# A nanobody against a DOT1 domain-containing protein

The target is the DOT1 domain-containing protein of Thermodesulforhabdus norvegica.

Target sequence: MLRSEEFRKIYRYYAELYKIHDEVPYRSTSVGMWAVSRPVSIYYFFQKLNLQGRRLFIDAGSGDGVVVAVASIFTNAVGIEIDPELCTLAAQAYRTLDLANASVICGNYLTLNIYYADTIYIYPDKPFDPLADLLKSKNWSGELWVYGLHFPPRGWTLRATETAGRDRLCVYAI

Starting nanobody, numbered sequentially along the chain: EVQLVESGGGVVQPGGSLRLSCVASRILSRADTMAWYRQTPGNQRDWLATILGNGFPLYADSVKGRFTVSRDNAKNTVYLQMNSLRPEDTALYYCRDETNQYWGQGTLVTVSS

Structure prediction before any mutation:
């Protein structure tokens, strides 16, 4: 199956889950704001950044699991989410879509061994210094992919910024 | 409902090995994620290892290099091979179906002389 076809299946699943049938930029959902364009931008970013060449992608605070679902098209992808209702929602999506490379762990990413990943992704709604500092303290050698511009990690080197419309994905390394 | 039955626990000397098994009551799909945890008195379950449906493993630092997680989906079974066991590995070991969020009842591992 082509990656674009697999992406369209993922997109349709989440659009139907949130009753998004029109071209509106954002929708309020039971799990927060879901932007119609965000999965498309994520798919574009992961192609541009060659996620296929990576071994393991972890989404720190993976929410409803859409980012992990898209990442699983390219490589092994694990979401870490502390809210058990969101974990159930994500796990159900991965089962329904038969995404063998997608998984969710219901837990705290500060206490799990995430240093196994070569790519860690976060879409922060606040400063995430505990994670950023923890990765530095472990001398982690991977790339930290941060969605948006609002919460850059202190003491990390910005290597790249990918752009799709209003969406940004910033790549940091220690 | 999913039922998980762990087995293979027992008493072993430091440096010894044990292999734990976890049999699920239903067919494990390729999308199902399975994990091992352990608990000592004090009510904190510690994550040890996770295995994705495709067999990709993840490990806690405390057990990496000593423990190996594997799965056989045809037998609905997940394994934890534990080598170079230490007294601090003494615990009740739980299998967890991360996808459906079910726990097994646990199997006791005691590492002592």

All structures and effects here are computed rather than measured, and real binding may differ.

## Position 56 and the CDR3 loop

Design 1: what does Ser29→Leu + Phe56→Tyr + Tyr59→Gln + Thr99→Pro, spanning the binder's three CDRs, do to the starting design?

Prediction: The effect is negative, and the starting design remains the parent. In that parent, Phe56 rests against the target's Arg55, Leu56, Asn76 and Tyr116, Tyr59 makes a backbone hydrogen bond to target Asn113, and Ser29 and Thr99 contribute little contact. The variant cannot be placed reliably, so its contacts offer no explanation.

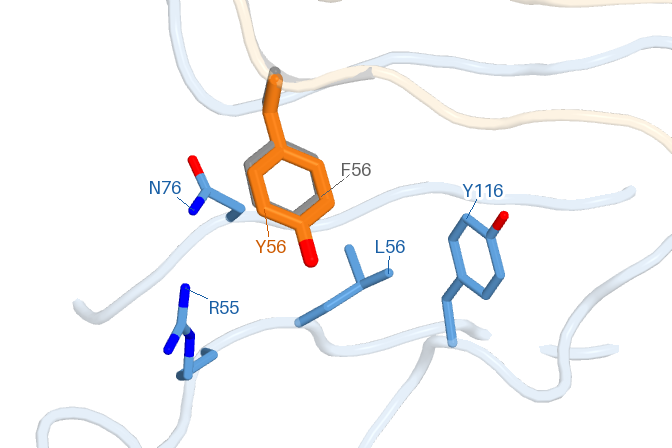
Phe56→Tyr is shown with the old side chain in gray, the new in orange, and target Arg55, Leu56, Asn76 and Tyr116 in blue. Throughout, dashed lines are the polar contacts of just the one model drawn; the text follows the consensus of the predictions, so the two can differ.

Design 2: how about Arg30→Val + Leu52→Asn + Thr99→Trp + Gln101→Leu, again across all three loops?

Prediction: A strongly negative effect, with no dependable binding arrangement. Valine cannot reproduce Arg30's salt bridge to target Asp98, nor leucine Gln101's side-chain hydrogen bonding near target Thr88. Asparagine also puts a polar group where Leu52 meets target Val78. Any of these could matter.

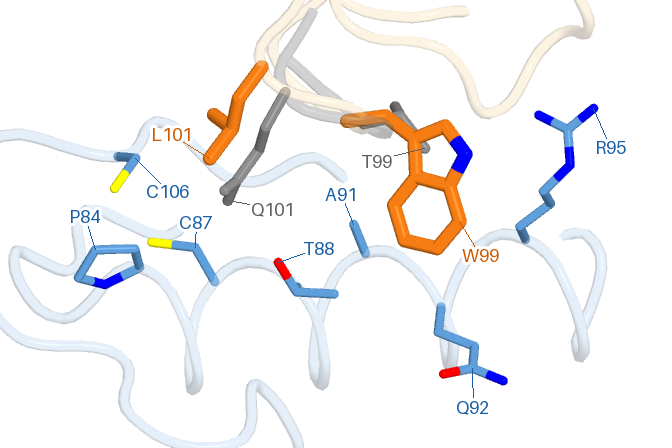
Thr99→Trp and Gln101→Leu appear near target Pro84, Thr88, Ala91 and Arg95.

Design 3: what follows from Phe56→Arg in CDR2 + Gln101→Ile in CDR3?

Prediction: This too is strongly negative, and the binder's position is uncertain. Arginine would bring positive charge near target Arg55, while isoleucine removes the amide near target Thr88. Both are plausible costs, but they are not tested separately.

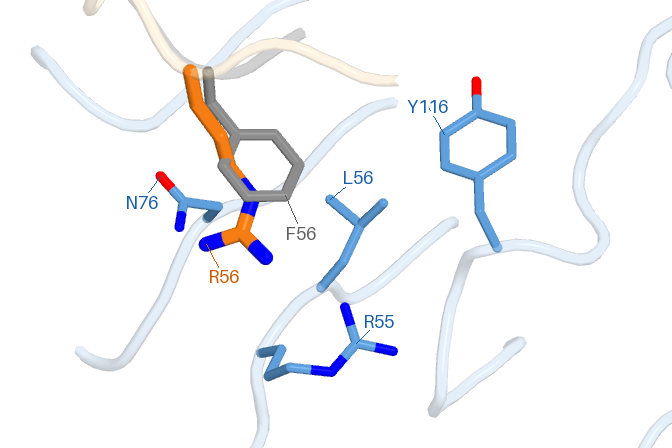
Phe56→Arg is drawn with target Arg55, Leu56, Asn76 and Tyr116.

## CDR1 and the CDR2 turn

Design 4: what happens with Ser29→Gln + Thr33→Ser, both in CDR1?

Prediction: The effect is strongly positive, and this becomes the parent. Position 29 has no lasting contact before or after. Ser33 keeps threonine's hydrogen bond to target Ser103 while shedding a methyl group. Binder Gly53 and Asn54 gain backbone bonds to target Ala100, although the bonds from Asn54 to target Asn101 and from Asp61 to target Asn113 disappear. The smaller side chain may let CDR2 settle closer.

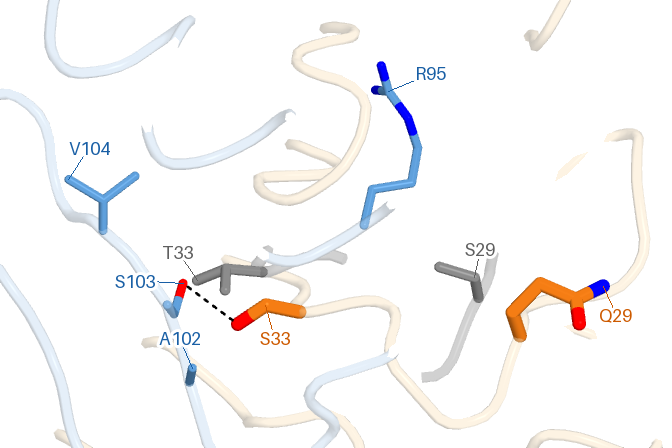
Thr33→Ser and Ser29→Gln are shown with target Arg95, Ser103 and Val104.

Design 5: how does that parent respond to Leu28→Ile + Ala31→Ser in CDR1 + Asn54→Gly in CDR2 + Glu98→Gln in CDR3?

Prediction: Positively, and all four substitutions carry forward. The binder shifts. Where Glu98 only grazed the target, neutral Gln98 lies against target Ile105 and pairs backbones with Cys106. Binder Ser33 now bonds to the backbone of target Val104, and Gln29 reaches target Arg95. Gly54 gives up asparagine's bonds to target Asn76 and Ala100, Ser31 trades alanine's packing for glancing contacts, and position 28 stays uninvolved. A better fit along the target strand may outweigh the losses.

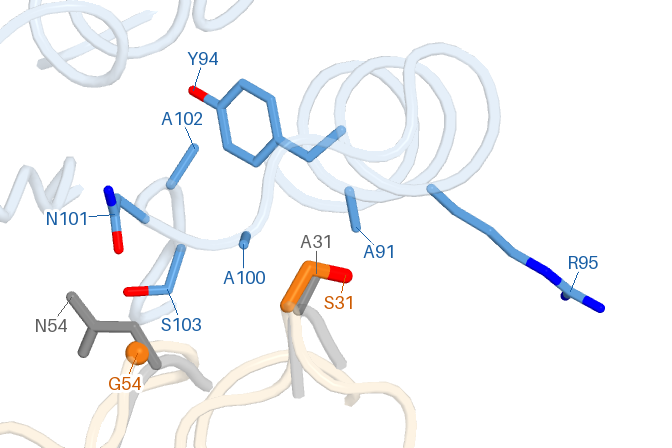
Ala31→Ser and Asn54→Gly appear near target Arg95, Ala100 and Ser103, with the old binder superposed on the new pose.

Design 6: what comes of Asp32→Asn in CDR1 + Leu52→Val + Pro57→Lys in CDR2 + Asn100→Gly in CDR3?

Prediction: The effect is positive, making this the new parent. Val52 keeps leucine's hydrophobic contact with target Val78, and the other substituted positions make no sustained contact before or after. Binder Gln101 now leans on target Pro84 and hydrogen-bonds to its backbone, perhaps because the neighboring glycine frees the loop.

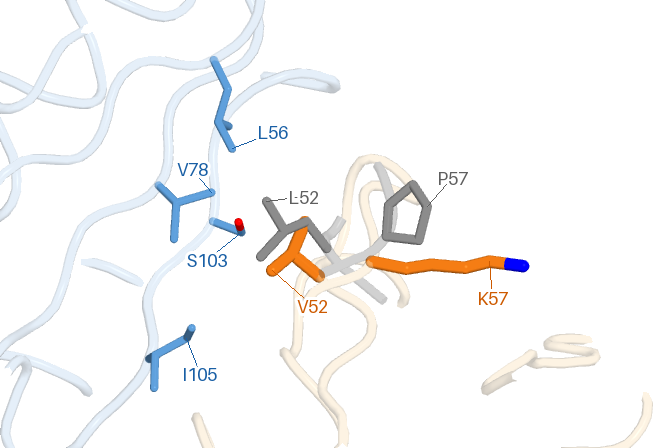
Leu52→Val and Pro57→Lys are drawn with target Leu56, Val78 and Ile105.

Design 7: and if Ile28→Leu + Gln29→Ser + Gly54→Asn + Gly100→Asn restores four starting residues?

Prediction: A negative effect, so design 6 stays the parent. Asn54 regains its hydrogen bond to target Asn76, but Ser29 hardly reaches target Arg95, and Gln101 loses hold of target Pro84. That last loss fits a role for Gly100 without proving one.

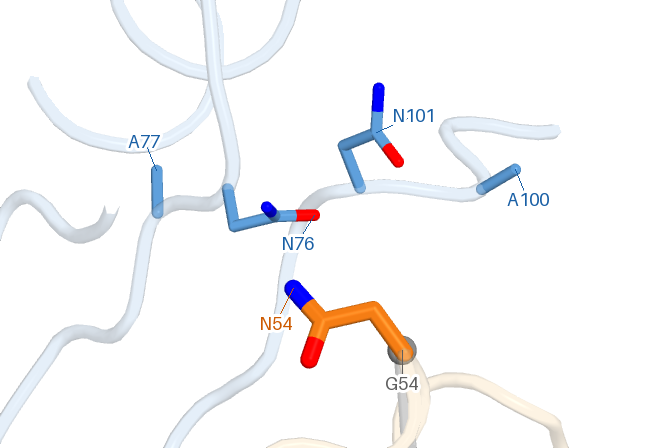
Gly54→Asn is shown beside target Asn76, Ala100 and Asn101.

## Positions 31, 52 and 59

Design 8: where does Arg30→Asp + Ser31→Ala in CDR1 + Tyr59→Phe in CDR2 + Arg96→Tyr in CDR3 lead?

Prediction: The effect is strongly negative. Reversing the charge at position 30 removes the salt bridge to target Asp98, a likely cost. Phe59 keeps the backbone bond to target Asn113 but only rests against Tyr116, and Gln101's bond to target Pro84 disappears. Ala31 touches as lightly as serine did, and Tyr96 makes no lasting contact.

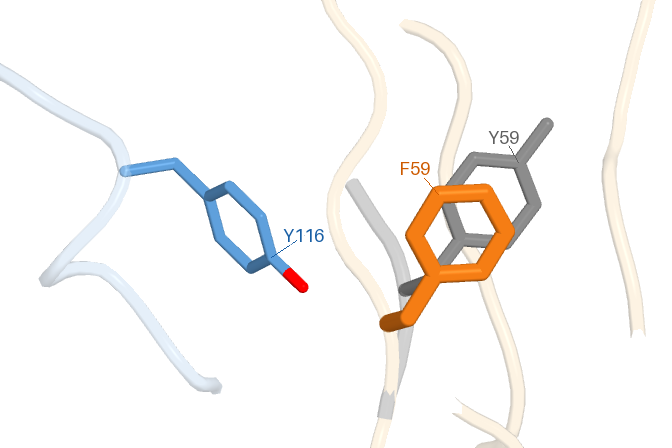
Tyr59→Phe appears next to target Tyr116.

Design 9: what about Val52→Ala + Tyr59→Ile in CDR2 + Arg96→Asp + Gln98→Ser in CDR3?

Prediction: The result is strongly negative. The binder shifts, Ala52 no longer covers target Val78, and Ser98 meets target Val104 in place of Ile105 and Cys106. Ile59 loses the bond to target Asn113, while framework Asp61 loses its hydrogen bond to target Tyr115 and salt bridge to Lys138. The shorter side chains may leave the surface underfilled.

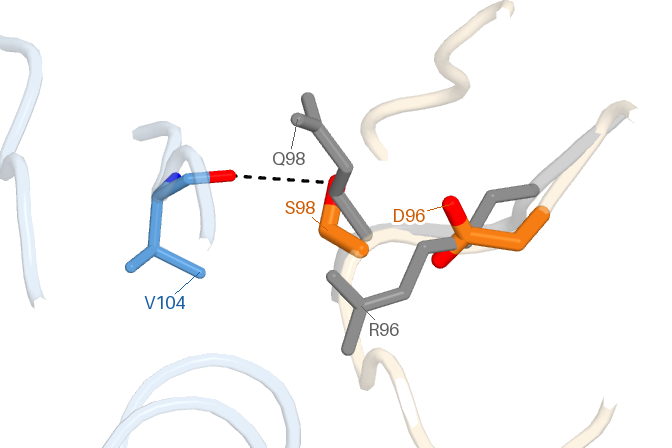
Gln98→Ser and Arg96→Asp are drawn with target Val104, the old binder superposed on the new pose.

Design 10: how does CDR2 take Val52→Asn + Gly54→Met + Phe56→Trp + Tyr59→Phe?

Prediction: Here the effect is strongly negative, and no trustworthy pose emerges. Asparagine is a poor chemical match for target Val78, and extra bulk at positions 54 and 56 could crowd target Ala100 and Leu56. Without a pose, these remain guesses.

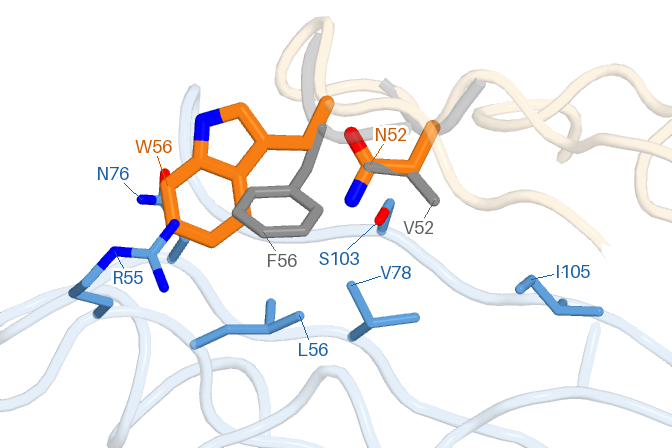
Phe56→Trp and Val52→Asn, superposed on the parent's pose, appear near target Leu56, Asn76 and Val78.

Design 11: what does the pair Ser31→Ile in CDR1 + Val52→Leu in CDR2 do?

Prediction: Its effect is strongly negative. Leu52 reaches beyond target Val78 to Asn76, Asn101 and Ser103, whereas Ile31 loses serine's light contacts. The binder shifts, separating Gln29 from target Arg95 and breaking Tyr59's bond to target Asn113. Earlier parents accommodate Leu52, so Ile31 or the combination may be responsible.

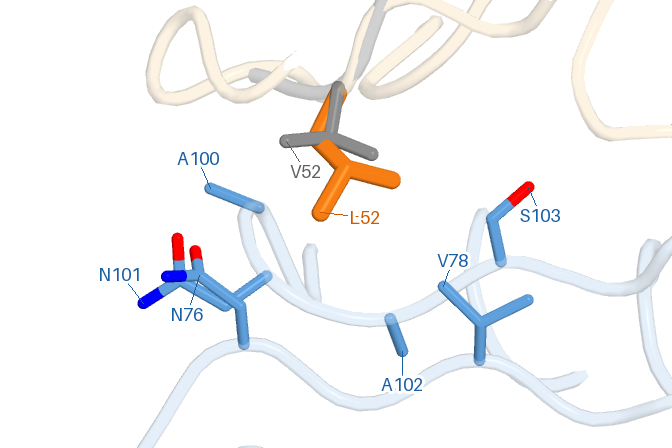
Val52→Leu is shown with target Asn76, Val78, Asn101 and Ser103, the old binder superposed on the new pose.

## Position 98 and the CDR2 turn

Design 12: what results from Arg30→Lys + Ser31→Thr in CDR1 + Gln98→Lys + Gln101→Pro in CDR3?

Prediction: A strongly negative effect, with the binder's placement unresolved. Lys30 preserves the charge facing target Asp98, but Lys98 adds a charge beside hydrophobic target Ile105. Proline cannot donate the hydrogen bond that Gln101 offers target Pro84. No single cause can be picked out.

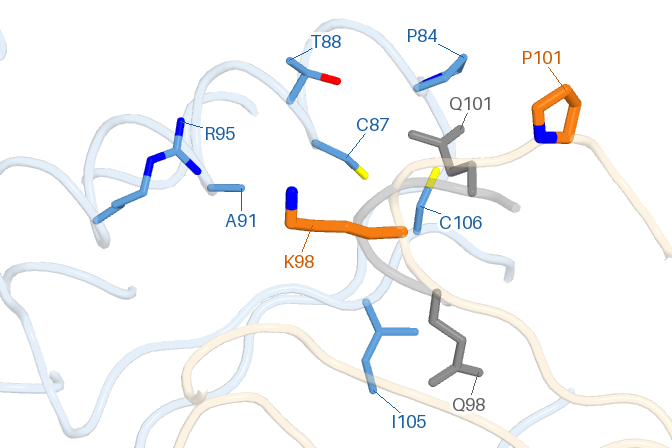
Gln98→Lys and Gln101→Pro, superposed on the parent's pose, are drawn near target Pro84, Ile105 and Cys106.

Design 13: how does Gln29→Asp + Arg30→Asn + Ser31→Ile in CDR1 + Gln98→Tyr in CDR3 fare?

Prediction: The effect is strongly negative. Asp29 forms a salt bridge to target Arg95, and Ile31 nestles against target Tyr94 and Arg95, but Asn30 loses the bridge to target Asp98. Tyr98 leaves target Ile105 and Cys106 for Ala91, and binder Thr99 and Gln101 lose their bonds to the backbones of target Val104 and Pro84. The new helix contacts apparently cannot compensate.

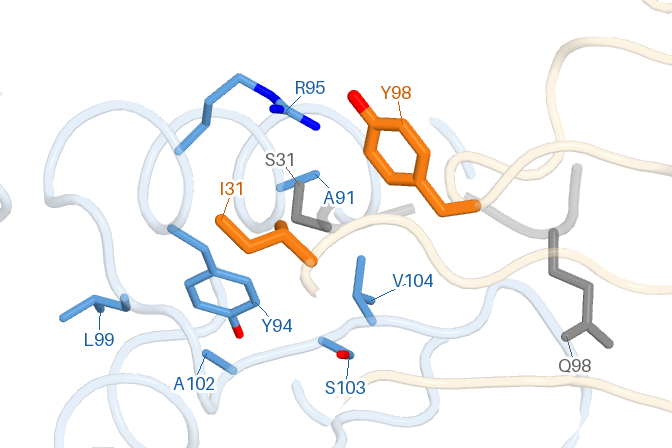
Gln98→Tyr and Ser31→Ile appear with target Ala91, Tyr94 and Arg95.

Design 14: what is the effect of Ser33→Glu + Val52→Tyr + Gly54→Arg + Gln98→Leu, across all three loops?

Prediction: It is strongly negative, and no credible arrangement is found. Positions 33, 52 and 54 all grow considerably where the parent fits small residues against target Val104, Val78 and Ala100. Crowding is plausible, though Leu98 also removes an amide beside the target strand.

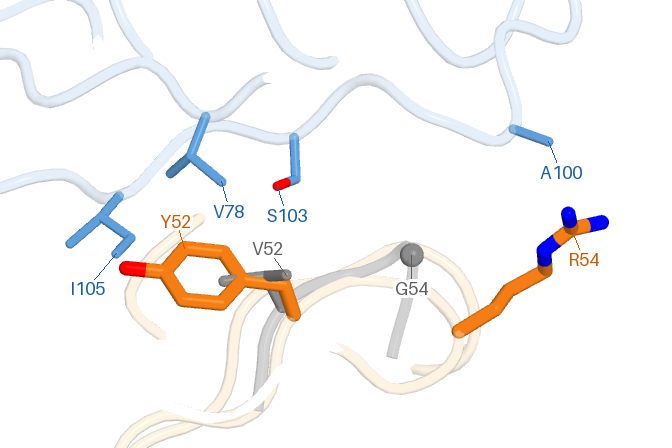
Val52→Tyr and Gly54→Arg, superposed on the parent's pose, are shown near target Val78, Ala100 and Ser103.

Design 15: what happens when CDR2 carries Gly53→Phe + Gly54→Asn + Phe56→Tyr + Tyr59→Thr?

Prediction: The effect comes out strongly negative. Asn54 and Tyr56 hydrogen-bond to target Asn76, and Tyr56 also bonds to the backbone of target Arg55. Phe53 merely brushes target Ser103, while Thr59 loses the bond to target Tyr116 and Gln101 its bond to target Pro84. The contacts do not readily explain so large a drop.

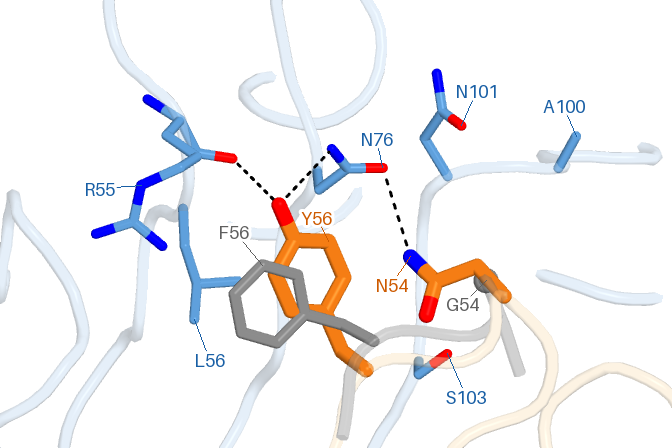
Phe56→Tyr and Gly54→Asn are drawn with target Arg55, Leu56 and Asn76.

## The whole interface

The best overall is design 6, which combines the substitutions of designs 4, 5 and 6. Its interface is confidently modelled, and the predicted effect relative to the start is strongly positive.

Final sequence: EVQLVESGGGVVQPGGSLRLSCVASRIIQRSNSMAWYRQTPGNQRDWLATIVGGGFKLYADSVKGRFTVSRDNAKNTVYLQMNSLRPEDTALYYCRDQTGQYWGQGTLVTVSS

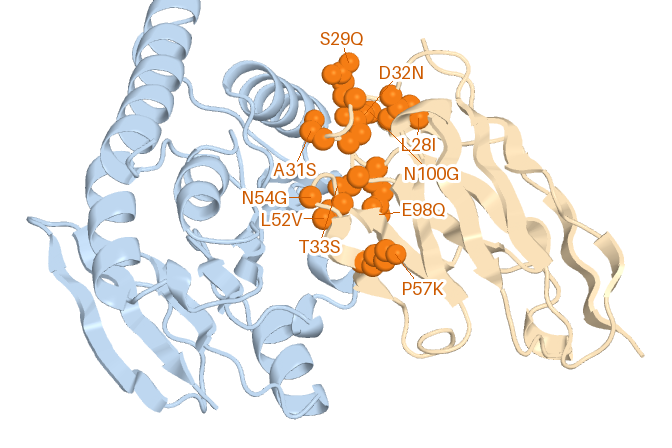
The final complex shows the target in pale blue, the binder in pale orange, and side chains that differ from the start as orange spheres.

The predictions favor a binder that follows the target's Val104–Cys106 strand, with a small hydroxyl side chain at 33, Thr99 bonding to the target backbone, and neutral glutamine at 98. Gln101 supplies a hydrogen-bond donor for target Pro84, Arg30 a positive charge for target Asp98, and Gln29 a long side chain against target Arg95. In CDR2, they favor a compact hydrophobic residue at 52 for target Val78, phenylalanine at 56 for target Leu56, and glycines at 53 and 54. Binder Trp47, Leu58, Tyr59, Asp61 and Lys64 cover the target's Leu112–Tyr116 stretch, with acidic Asp61 also pairing with target Lys138.

Because substitutions always come in groups, individual preferences remain inferences. The predictions argue against replacing Arg30, Phe56, Tyr59 or Gln101, against bulk in the CDR2 turn, and against gaining local contacts at the expense of the backbone bonds that appear to hold the binder in place.